User: What is the target?

Advisor: It is YjaB, a putative bacterial N-acetyltransferase.

User: Where does the binder sit? I have these sequences, the second an 89-residue minibinder.

Target: MGTARYAIRPSSSEDGERAVAIWRAAVEATHDFLPPEDLAAIDAEVREFLPQMPLWLAVDDADRPIAFMLLDDGHLEALFIDPAHAGSGVGRTLVAHALQLHPALTTDVNEQNPAALAFYEHLGFQRTGRSELDGQGRPFPLIHLRYQQVLASG

Starting design: SLMEKLKELVKRFREEKGSESEEEEDEKFKEAMELIFELIKELPNMSPEERRELFRVFLEFIRLFTNPEHRDKLAILIYKAFMGHIFNQ

Computed backbone of the complex, before any changes:
């Protein structure tokens, strides 16, 4: 008898510290750390902010969060995975949940992030456009993606 | 200044919390969002200290609303304004 690999549930205030831990671990595993003084300030802000966010969590069989996503209607704003569970399929599980809620799911990835682009394309997302500037007007192009849905006739 | 207006709004809403109708909270939310959008436009011109202060005031604002839809919309807006560029993947 196997347990489900990951259950998906909405976050509550009790999940805030664990969500911060996931975020911190994911950021520390990235290649592009912020300068130490900026990271400390951002870390403090995230600790106050993330517990208030309406997150979807992936949890293990002990109900411990290992990944989360932020979904704004049919747009996937953020997806963070505890690096200890990278490659486990948890990202696919979260996106599958988002697709159940929004079959025409969209997301954006930086053009300079080929790993993220490959991840979404392997899941069935297709490129629908490109913007020269990101959401804050900076010169970091975004690739726009939409899940290819199977349309029923009629 | 826009920051001073925001702090005065937080003070007023805190004093009125728990006594307003749903329609009154909707009007407060609209008023807050208009001011918040203007302040977000000023983020590139703010010092790091000013951004941190604005961020903390925004967090106080979230706690003043009881309607989950208002809280969620505000939280997501703040995320996109302050955090989204750090976490684009």
């Amino acid at each position: 008898m196997g347990t489900a690999r990951y259950a998906i549930r909405p976050s509550s205030s009790e999940d805030g510290e664990r969500a911060v831990a996931i975020w911190r671990a994911a950021v520390e595993a990235t290649h592009d750390f912020l300068p130490p003084e900026d990271l400390a300030a951002i870390d403090a802000e995230v600790r106050e902010f993330l517990p208030q966010m309406p997150l979807w969590l992936a949890v293990d069989d002990a109900d411990r969060p290992i990944a989360f996503m932020l979904l704004d209607d049919g747009h996937l704003e953020a997806l963070f995975i505890d690096p200890a569970h990278a490659g486990s399929g948890v990202g696919r599980t979260l996106v599958a949940h988002a697709l159940q809620l929004h079959p025409a799911l969209t997301t954006d990835v930086n053009e300079q992030n080929p790993a993220a682009l490959a991840f979404y394309e392997h899941l069935g997302f297709q490129r629908t456009g490109r913007s020269e500037l990101d959401g804050q007007g900076r010169p970091f192009p975004l690739i726009h993606l939409r899940y290819q849905q199977v349309l029923a006739s009629g | 200044s826009l920051m001073e207006k925001l702090k005065e709004l937080v003070k007023r809403f805190r004093e009125e919390k728990g006594s307003e109708s749903e329609e009154e909270e909707d009007e407060k939310f609209k008023e807050a969002m208009e001011l918040i959008f203007e302040l977000i436009k000023e983020l590139p011109n703010m010092s790091p200290e000013e951004r941190r202060e604005l961020f903390r005031v925004f967090l106080e604002f979230i706690r003043l609303f009881t309607n989950p839809e208002h809280r969620d919309k505000l939280a997501i807006l703040i995320y996109k304004a302050f955090m989204g560029h750090i976490f684009n993947q």

Advisor: The site spans a helical stretch of the target from Ile42 to Gln52, strands carrying Asp72, Glu77 and Phe80, and a loop around Arg138. The binder meets it with its third and fourth helices. All structures and binding effects here are computed, and none comes from a laboratory measurement.

User: The starting design is our working design, the reference for each round until something beats it. What does F55R/L59E/A75L/I86L do?

Advisor: It is predicted to destabilize the complex. Binder Arg55 forms a salt bridge with target Glu45, and Leu86 packs on target Ile42 as isoleucine did. However, Leu59 lay against the target's Glu48 and Phe49, and its replacement puts a negative charge beside Glu48. That repulsion may contribute, though the mutations are not tested separately.

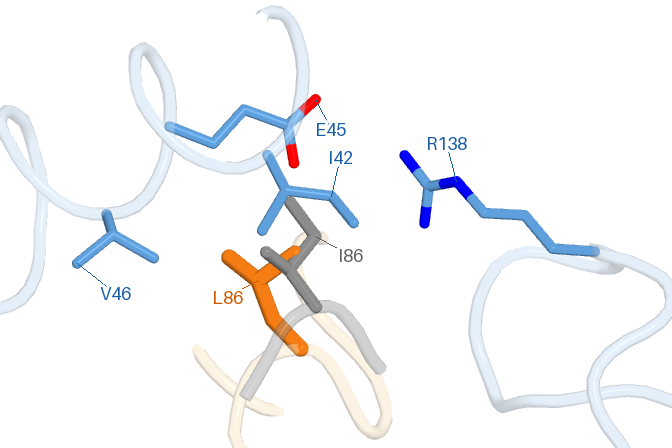
I86L near target Ile42, Glu45, Val46 and Arg138, with the old binder laid onto the new pose (old side chain gray, new orange, target blue). Each close-up shows one of several predicted models, with close polar atoms joined by dashes; the text goes by what most predictions agree on, which may be fewer bonds.

User: What about F55Y/Y79F/M83D?

Advisor: It scores below the working design, with no reliable predicted pose. Binder Met83 rested on target Glu45 and Val46, so aspartate would plausibly bring charge to a greasy spot beside another acid. The hydroxyl added at 55 and the one removed at 79 cannot be judged separately.

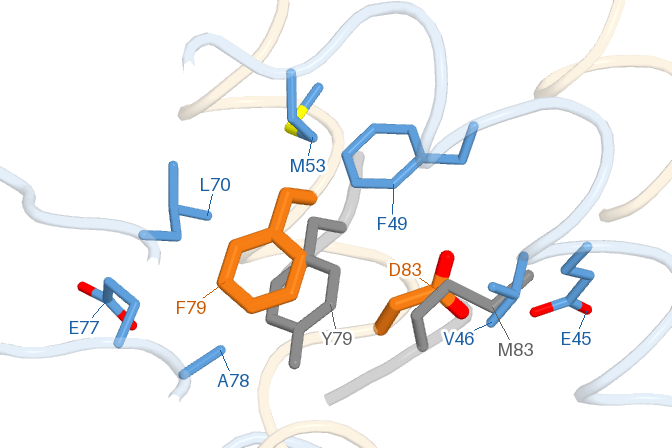
Y79F and M83D with target Glu45, Val46, Phe49, Met53 and Leu70.

User: And L59I/A75L/F87W?

Advisor: The predicted effect is negative. Binder Phe87 packed on target Trp23 and Phe80; the larger tryptophan keeps Phe80 but exchanges Trp23 for Ile42. Ile59 leaves target Glu48 and Phe49 for Gln52, which Leu75 also reaches. The pose shifts, suggesting that these shapes fit less well despite staying hydrophobic.

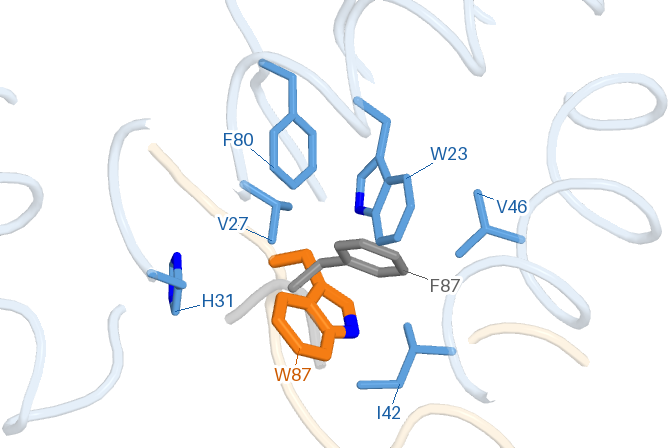
F87W with target Trp23, Ile42 and Phe80.

User: How does L59F/R63H/K80F fare?

Advisor: It scores far below the working design, and its modelled placement is uncertain. Binder Lys80 formed salt bridges with target Asp72 and Glu77, which phenylalanine cannot do. A ring at 59 may also crowd the interface, while Arg63 only grazed the target.

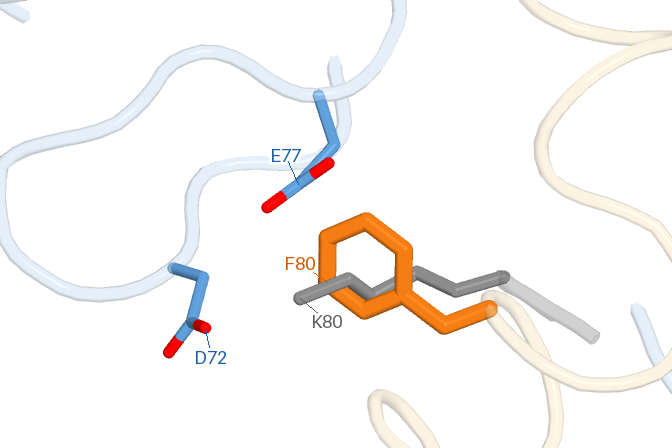
K80F beside target Asp72 and Glu77.

User: What happens with F82Y/G84R/I86Y/N88E?

Advisor: This is predicted to stabilize the complex greatly, and it becomes the working design. Binder positions 82 and 84 had no steady contact. Now Tyr82 hydrogen-bonds to target Glu45, and Arg84 takes over Lys80's salt bridge with target Glu77. Tyr86 keeps the packing on target Ile42, adds Val46, and hydrogen-bonds to Glu45 and, through backbone, to Trp23. Glu88 pairs with target Arg138, although it also nears the like-charged Asp134. Supplying partners for the target's charged groups probably helps, but no single mutation can take the credit.

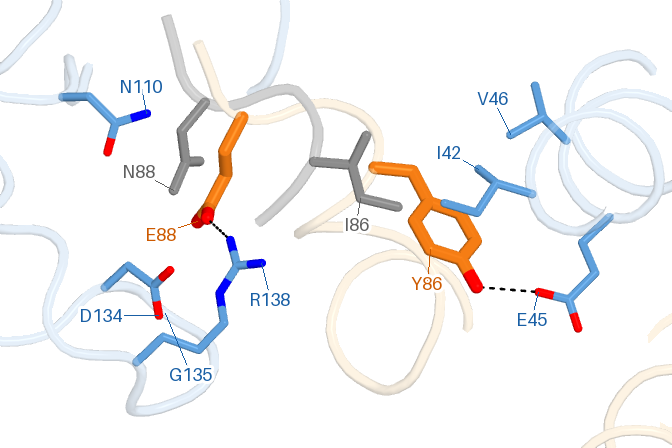
I86Y and N88E with target Ile42, Glu45, Val46, Asp134 and Arg138.

User: What does R52K/R63K/E88R do?

Advisor: The predicted effect is neutral, so the working design stays. Binder positions 52 and 63 hardly reach the target. Arg88 packs on target Leu142, giving up both the attraction to Arg138 and the repulsion from Asp134, which may roughly cancel. Both binder tyrosines at 82 and 86 also lose their hydrogen bonds to target Glu45, so those bonds may not be essential.

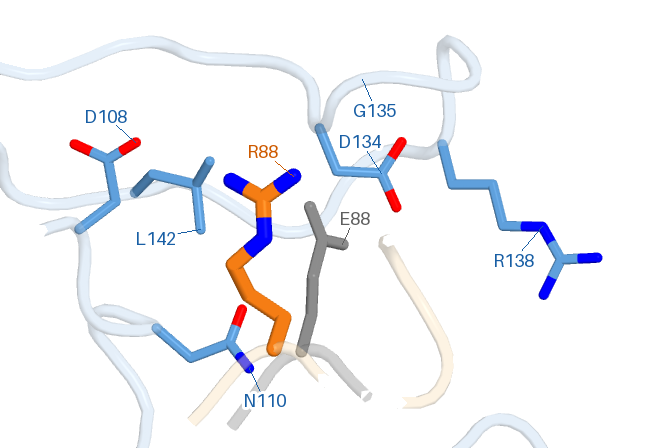
E88R with target Asp134, Arg138 and Leu142.

User: How about I76L/Y79V/Y82H/F87L?

Advisor: The model predicts strong destabilization and cannot place the binder confidently. Binder Tyr79 covered target Phe49, Met53, Leu70 and Glu77, while Phe87 lay against Trp23, Val46, Leu50 and Phe80. Shrinking both rings would probably leave gaps, and the changes at 76 and 82 may add to the cost.

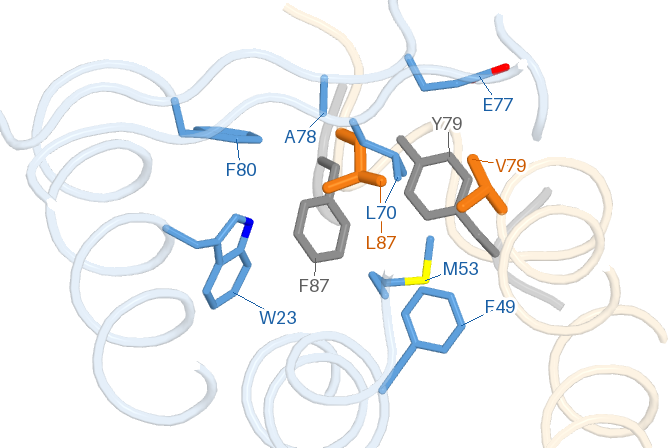
F87L and Y79V with target Trp23, Phe49, Met53, Leu70 and Phe80.

User: And M83F/R84K/H85P?

Advisor: It scores level with the working design and is not kept. Binder Phe83 retains methionine's contacts with target Glu45, Val46 and Phe49 and adds Ile42, while Tyr86 loses Val46 and its hydrogen bond to Glu45. Lys84 preserves the salt bridge to target Glu77, and Pro85 touches Gln136 and Arg138 as histidine did. Each replacement appears to do much the same job.

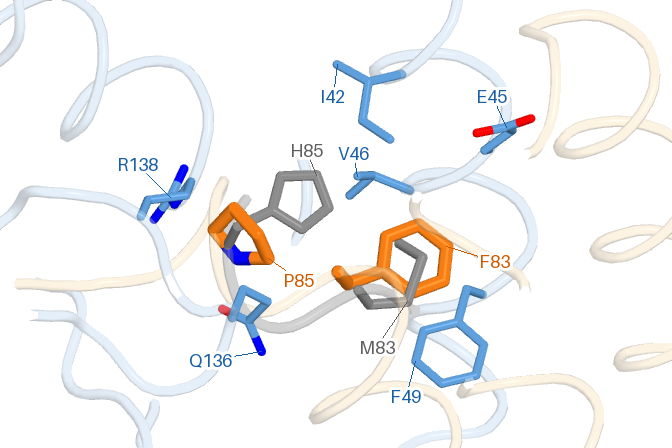
M83F and H85P with target Ile42, Val46, Phe49, Gln136 and Arg138.

User: What comes of L59Y/I76Y/Y79V?

Advisor: The predicted effect is strongly negative, with no dependable pose. Valine again replaces the broad ring of binder Tyr79. Bulky tyrosines also arrive where Leu59 met target Glu48 and Phe49 and where Ile76 met target Pro54 and Asp72. Lost packing and crowding are both plausible.

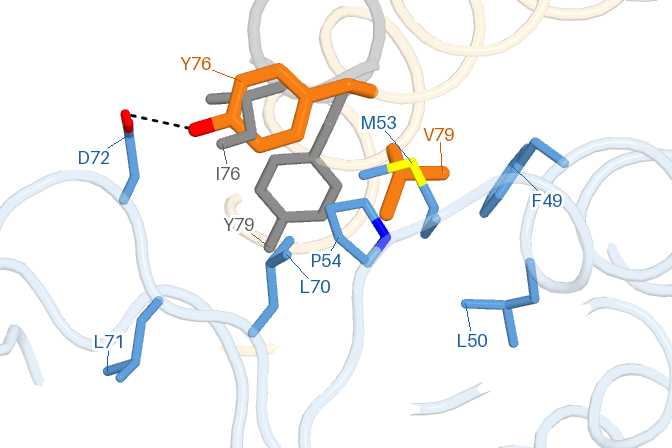
Y79V and I76Y with target Phe49, Met53, Pro54, Leu70 and Asp72.

User: What about R71K/I76K/H85P?

Advisor: It scores above the working design and replaces it. Binder Ile76 only packed on target Pro54 and Asp72, whereas lysine lies along Met53 and forms a salt bridge with Asp72. Its hydrocarbon stem and charged tip suit that mixed surface. Lys71 has no steady contact, and Pro85, which still touches target Gln136, appeared in a neutral round. Lys76 is therefore the likeliest contributor, though it is not isolated.

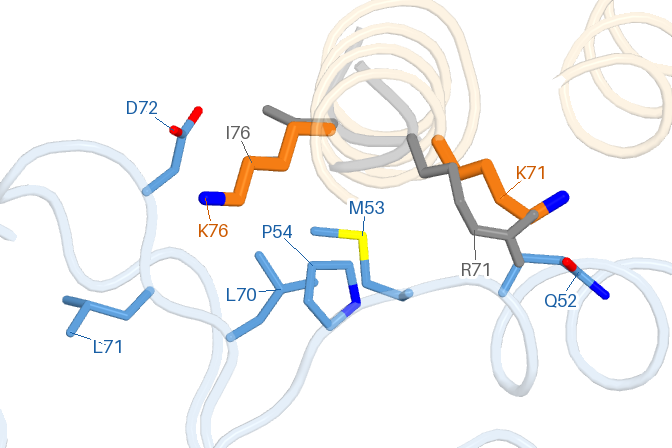
I76K and R71K with target Gln52, Met53, Pro54 and Asp72.

User: How does E60L/K71H/I78L do?

Advisor: It is predicted to stabilize the complex, and all three mutations carry forward. Unlike the lysine before it, binder His71 packs on and hydrogen-bonds to target Gln52, a possible source of the gain. Leu78 meets target Phe49 just as isoleucine did. Position 60 has no steady contact either way, so the contacts do not reveal its role.

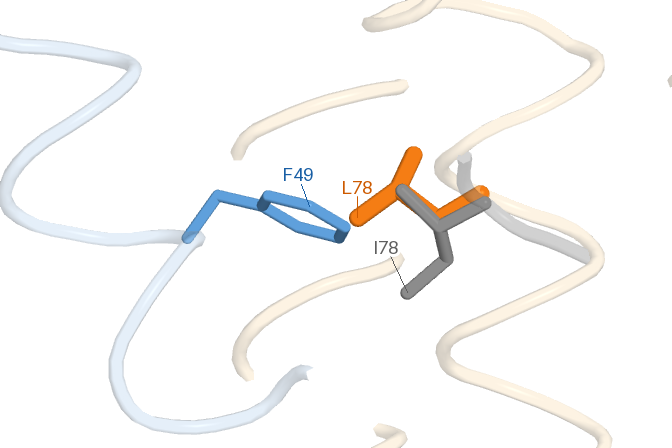
I78L beside target Phe49.

User: And K80M/P85V/F87E?

Advisor: This scores far below the working design, without a trustworthy predicted pose. Methionine cannot keep binder Lys80's salt bridge to target Asp72, and glutamate introduces charge where Phe87 filled a hydrophobic pocket. Either could be costly, and they obscure any effect of valine near target Gln136.

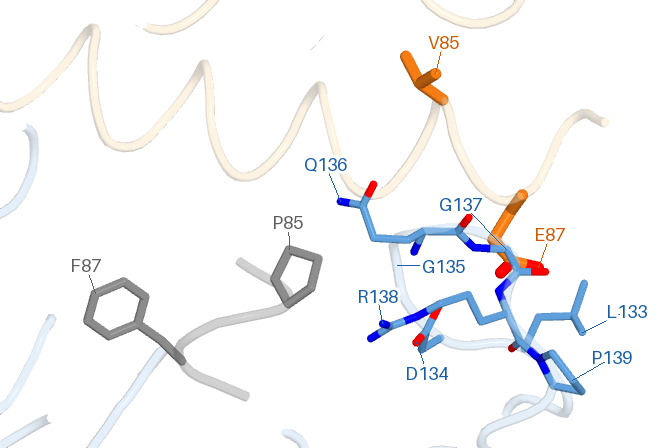
F87E and P85V with target Asp134, Gln136 and Arg138, the variant laid onto the earlier design's pose.

User: What does F55M/K76N/Y79E do?

Advisor: It is predicted to destabilize the complex severely, leaving the pose unresolved. Binder Tyr79 packed on target Phe49, Leu70 and Glu77, so glutamate would face two nonpolar residues and a like charge. Asn76 cannot form the salt bridge to target Asp72, and Met55 removes another ring from beside Phe49.

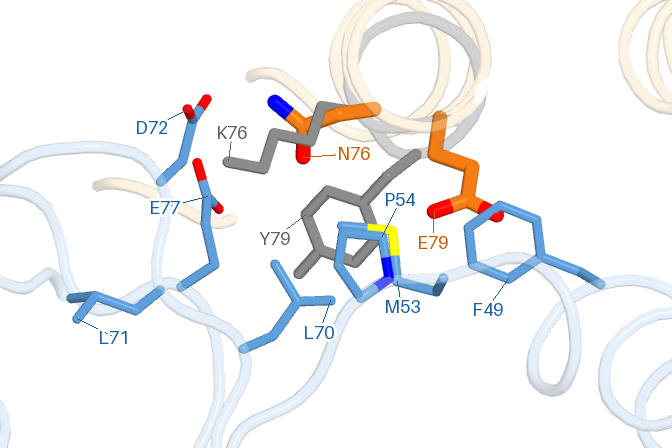
Y79E and K76N with target Phe49, Leu70, Asp72 and Glu77, the variant laid onto the earlier design's pose.

User: How about I62M/H71N/F87L?

Advisor: The predicted effect is large and negative. Binder Met62 gains packing on target Gln52, but Asn71 loses histidine's hold on it. Leu87 keeps target Trp23 and Phe80 and picks up Phe49, yet no longer reaches Val46 or Leu50. Leucine seems to fill the pocket incompletely, although the loss at 71 may matter too.

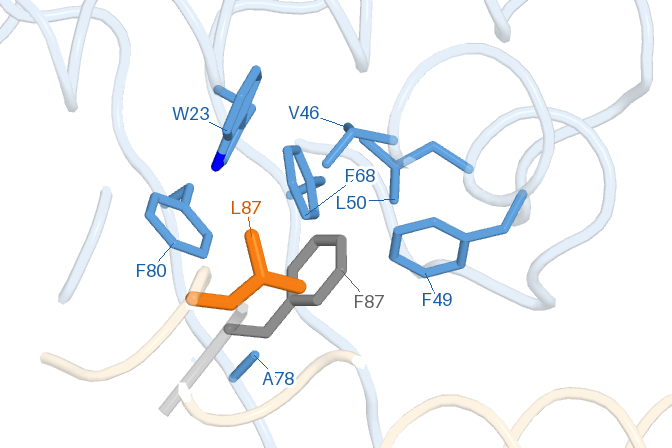
F87L with target Trp23, Val46, Phe49, Leu50 and Phe80.

User: And F55Y/P85R/F87L?

Advisor: The variant scores far below the working design. Binder Leu87 again misses target Val46 and Leu50, this time with His71 retained, which strengthens the suspicion about the pocket. Arg85 also brings positive charge close to target Arg138, and Tyr55 trades packing on target Phe49 for hydrogen bonds to the backbone of Glu45 and Phe49.

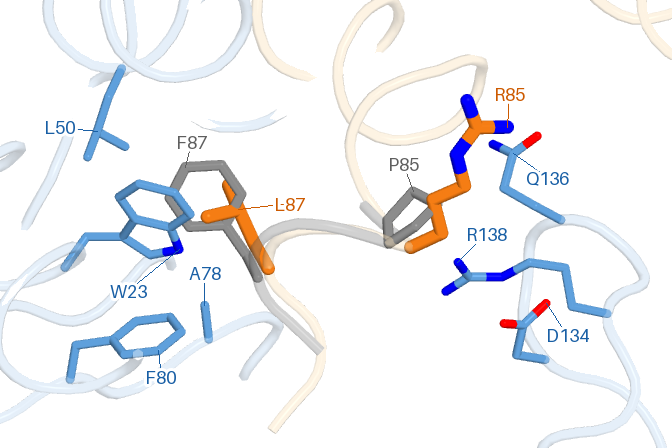
F87L and P85R with target Trp23, Leu50, Phe80, Gln136 and Arg138.

User: What happens with K76E/Y82R/M83I?

Advisor: Strong destabilization is predicted, and no pose is convincing. Reversing the charge at binder position 76 would turn attraction to target Asp72 into repulsion. Arg82 could in principle pair with target Glu45, as tyrosine did by hydrogen bonding, and branched Ile83 may fit Val46 and Phe49 less well than methionine, but neither idea can be checked here.

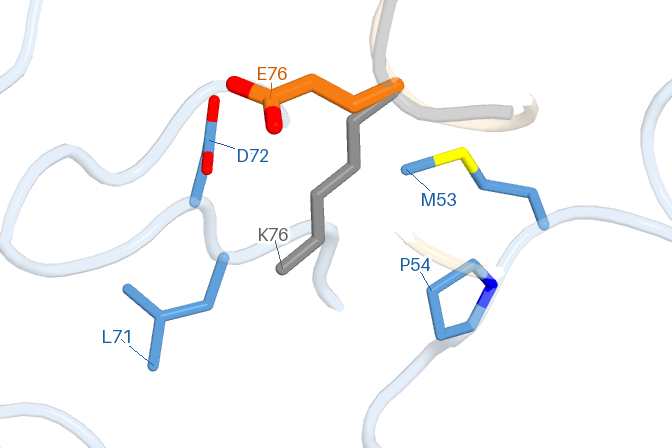
K76E with target Met53, Pro54 and Asp72, the variant laid onto the earlier design's pose.

User: How does R51Y/K76M/L78D/P85N fare?

Advisor: Its predicted effect is sharply negative, with the binder's position in doubt. Methionine lacks the charge that binder Lys76 offered target Asp72, and aspartate replaces Leu78's nonpolar contact with target Phe49. These seem likelier causes than the changes at 51, which had no steady contact, or 85, which touched only target Gln136.

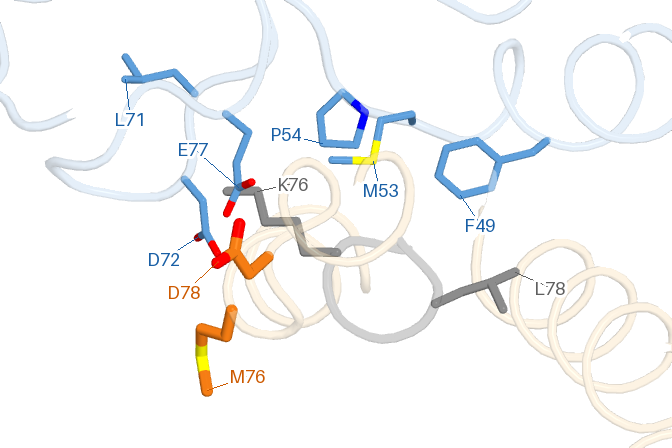
K76M and L78D with target Phe49, Met53 and Asp72, the variant laid onto the earlier design's pose.

User: What about L59V/Y86W/F87I?

Advisor: It scores far below the working design, and the modelled pose shifts. The shorter binder Val59 loses target Phe49 and scarcely reaches Glu48. Trp86 keeps only target Ile42, shedding tyrosine's hydrogen bonds and its contact with Val46. Ile87, like leucine, misses target Val46 and Leu50. These losses probably add up.

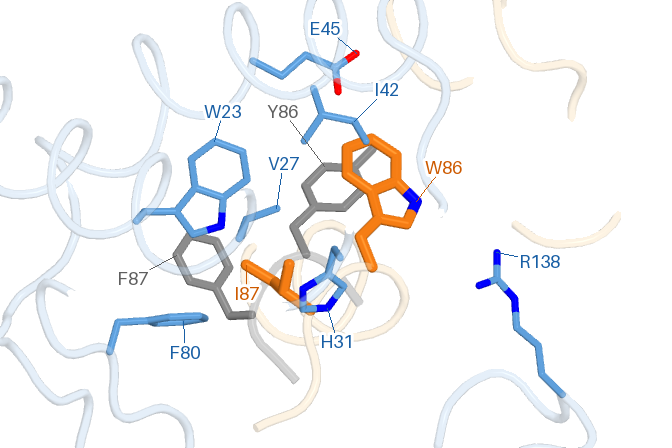
F87I and Y86W with target Trp23, Ile42, Glu45 and Phe80.

User: Which design comes out best?

Advisor: The one carrying E60L/R71H/I76K/I78L/F82Y/G84R/H85P/I86Y/N88E. It scores far above the start, and its predicted interface is confident.

Final design: SLMEKLKELVKRFREEKGSESEEEEDEKFKEAMELIFELIKELPNMSPEERRELFRVFLLFIRLFTNPEHHDKLAKLLYKAYMRPYFEQ

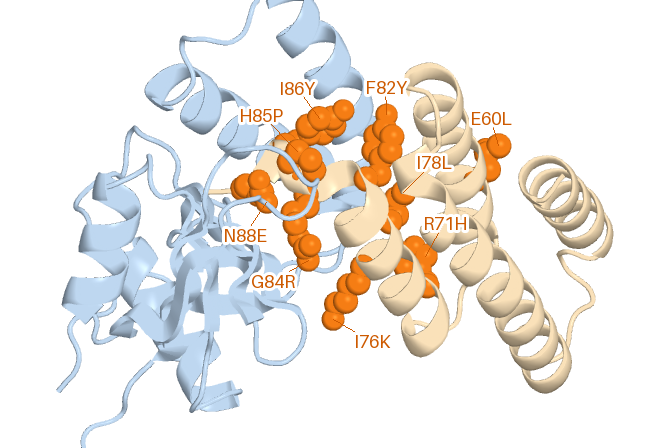
The final complex, with the target pale blue, the binder pale orange and side chains that differ from the start as orange spheres.

User: So what does this target want from a binder?

Advisor: The predictions favor a well-fitted hydrophobic core bordered by polar partners, though mutations always came in groups, so individual roles are inferred. Binder Phe87 fills the pocket of target Trp23, Val46, Leu50 and Phe80, and every variant replacing it scored lower. Tyr79, Phe55, Leu78 and Met83 surround target Phe49, with Leu59 nearby; phenylalanine also appears acceptable at 83.

At the border, they favor lysines at binder positions 76 and 80 for target Asp72, arginine or lysine at 84 for Glu77, tyrosines at 82 and 86 near Glu45, and histidine at 71 for Gln52. Position 88 seems to accept either charge, and 85 histidine or proline. Binder Gln89, never mutated, is modelled hydrogen-bonding to target Thr107, Tyr120 and the nearby backbone.

They disfavor acids at binder positions 59, 76, 78, 79, 83 and 87, smaller side chains in place of the rings at 79 and 87, and loss of the positive charges facing target Asp72.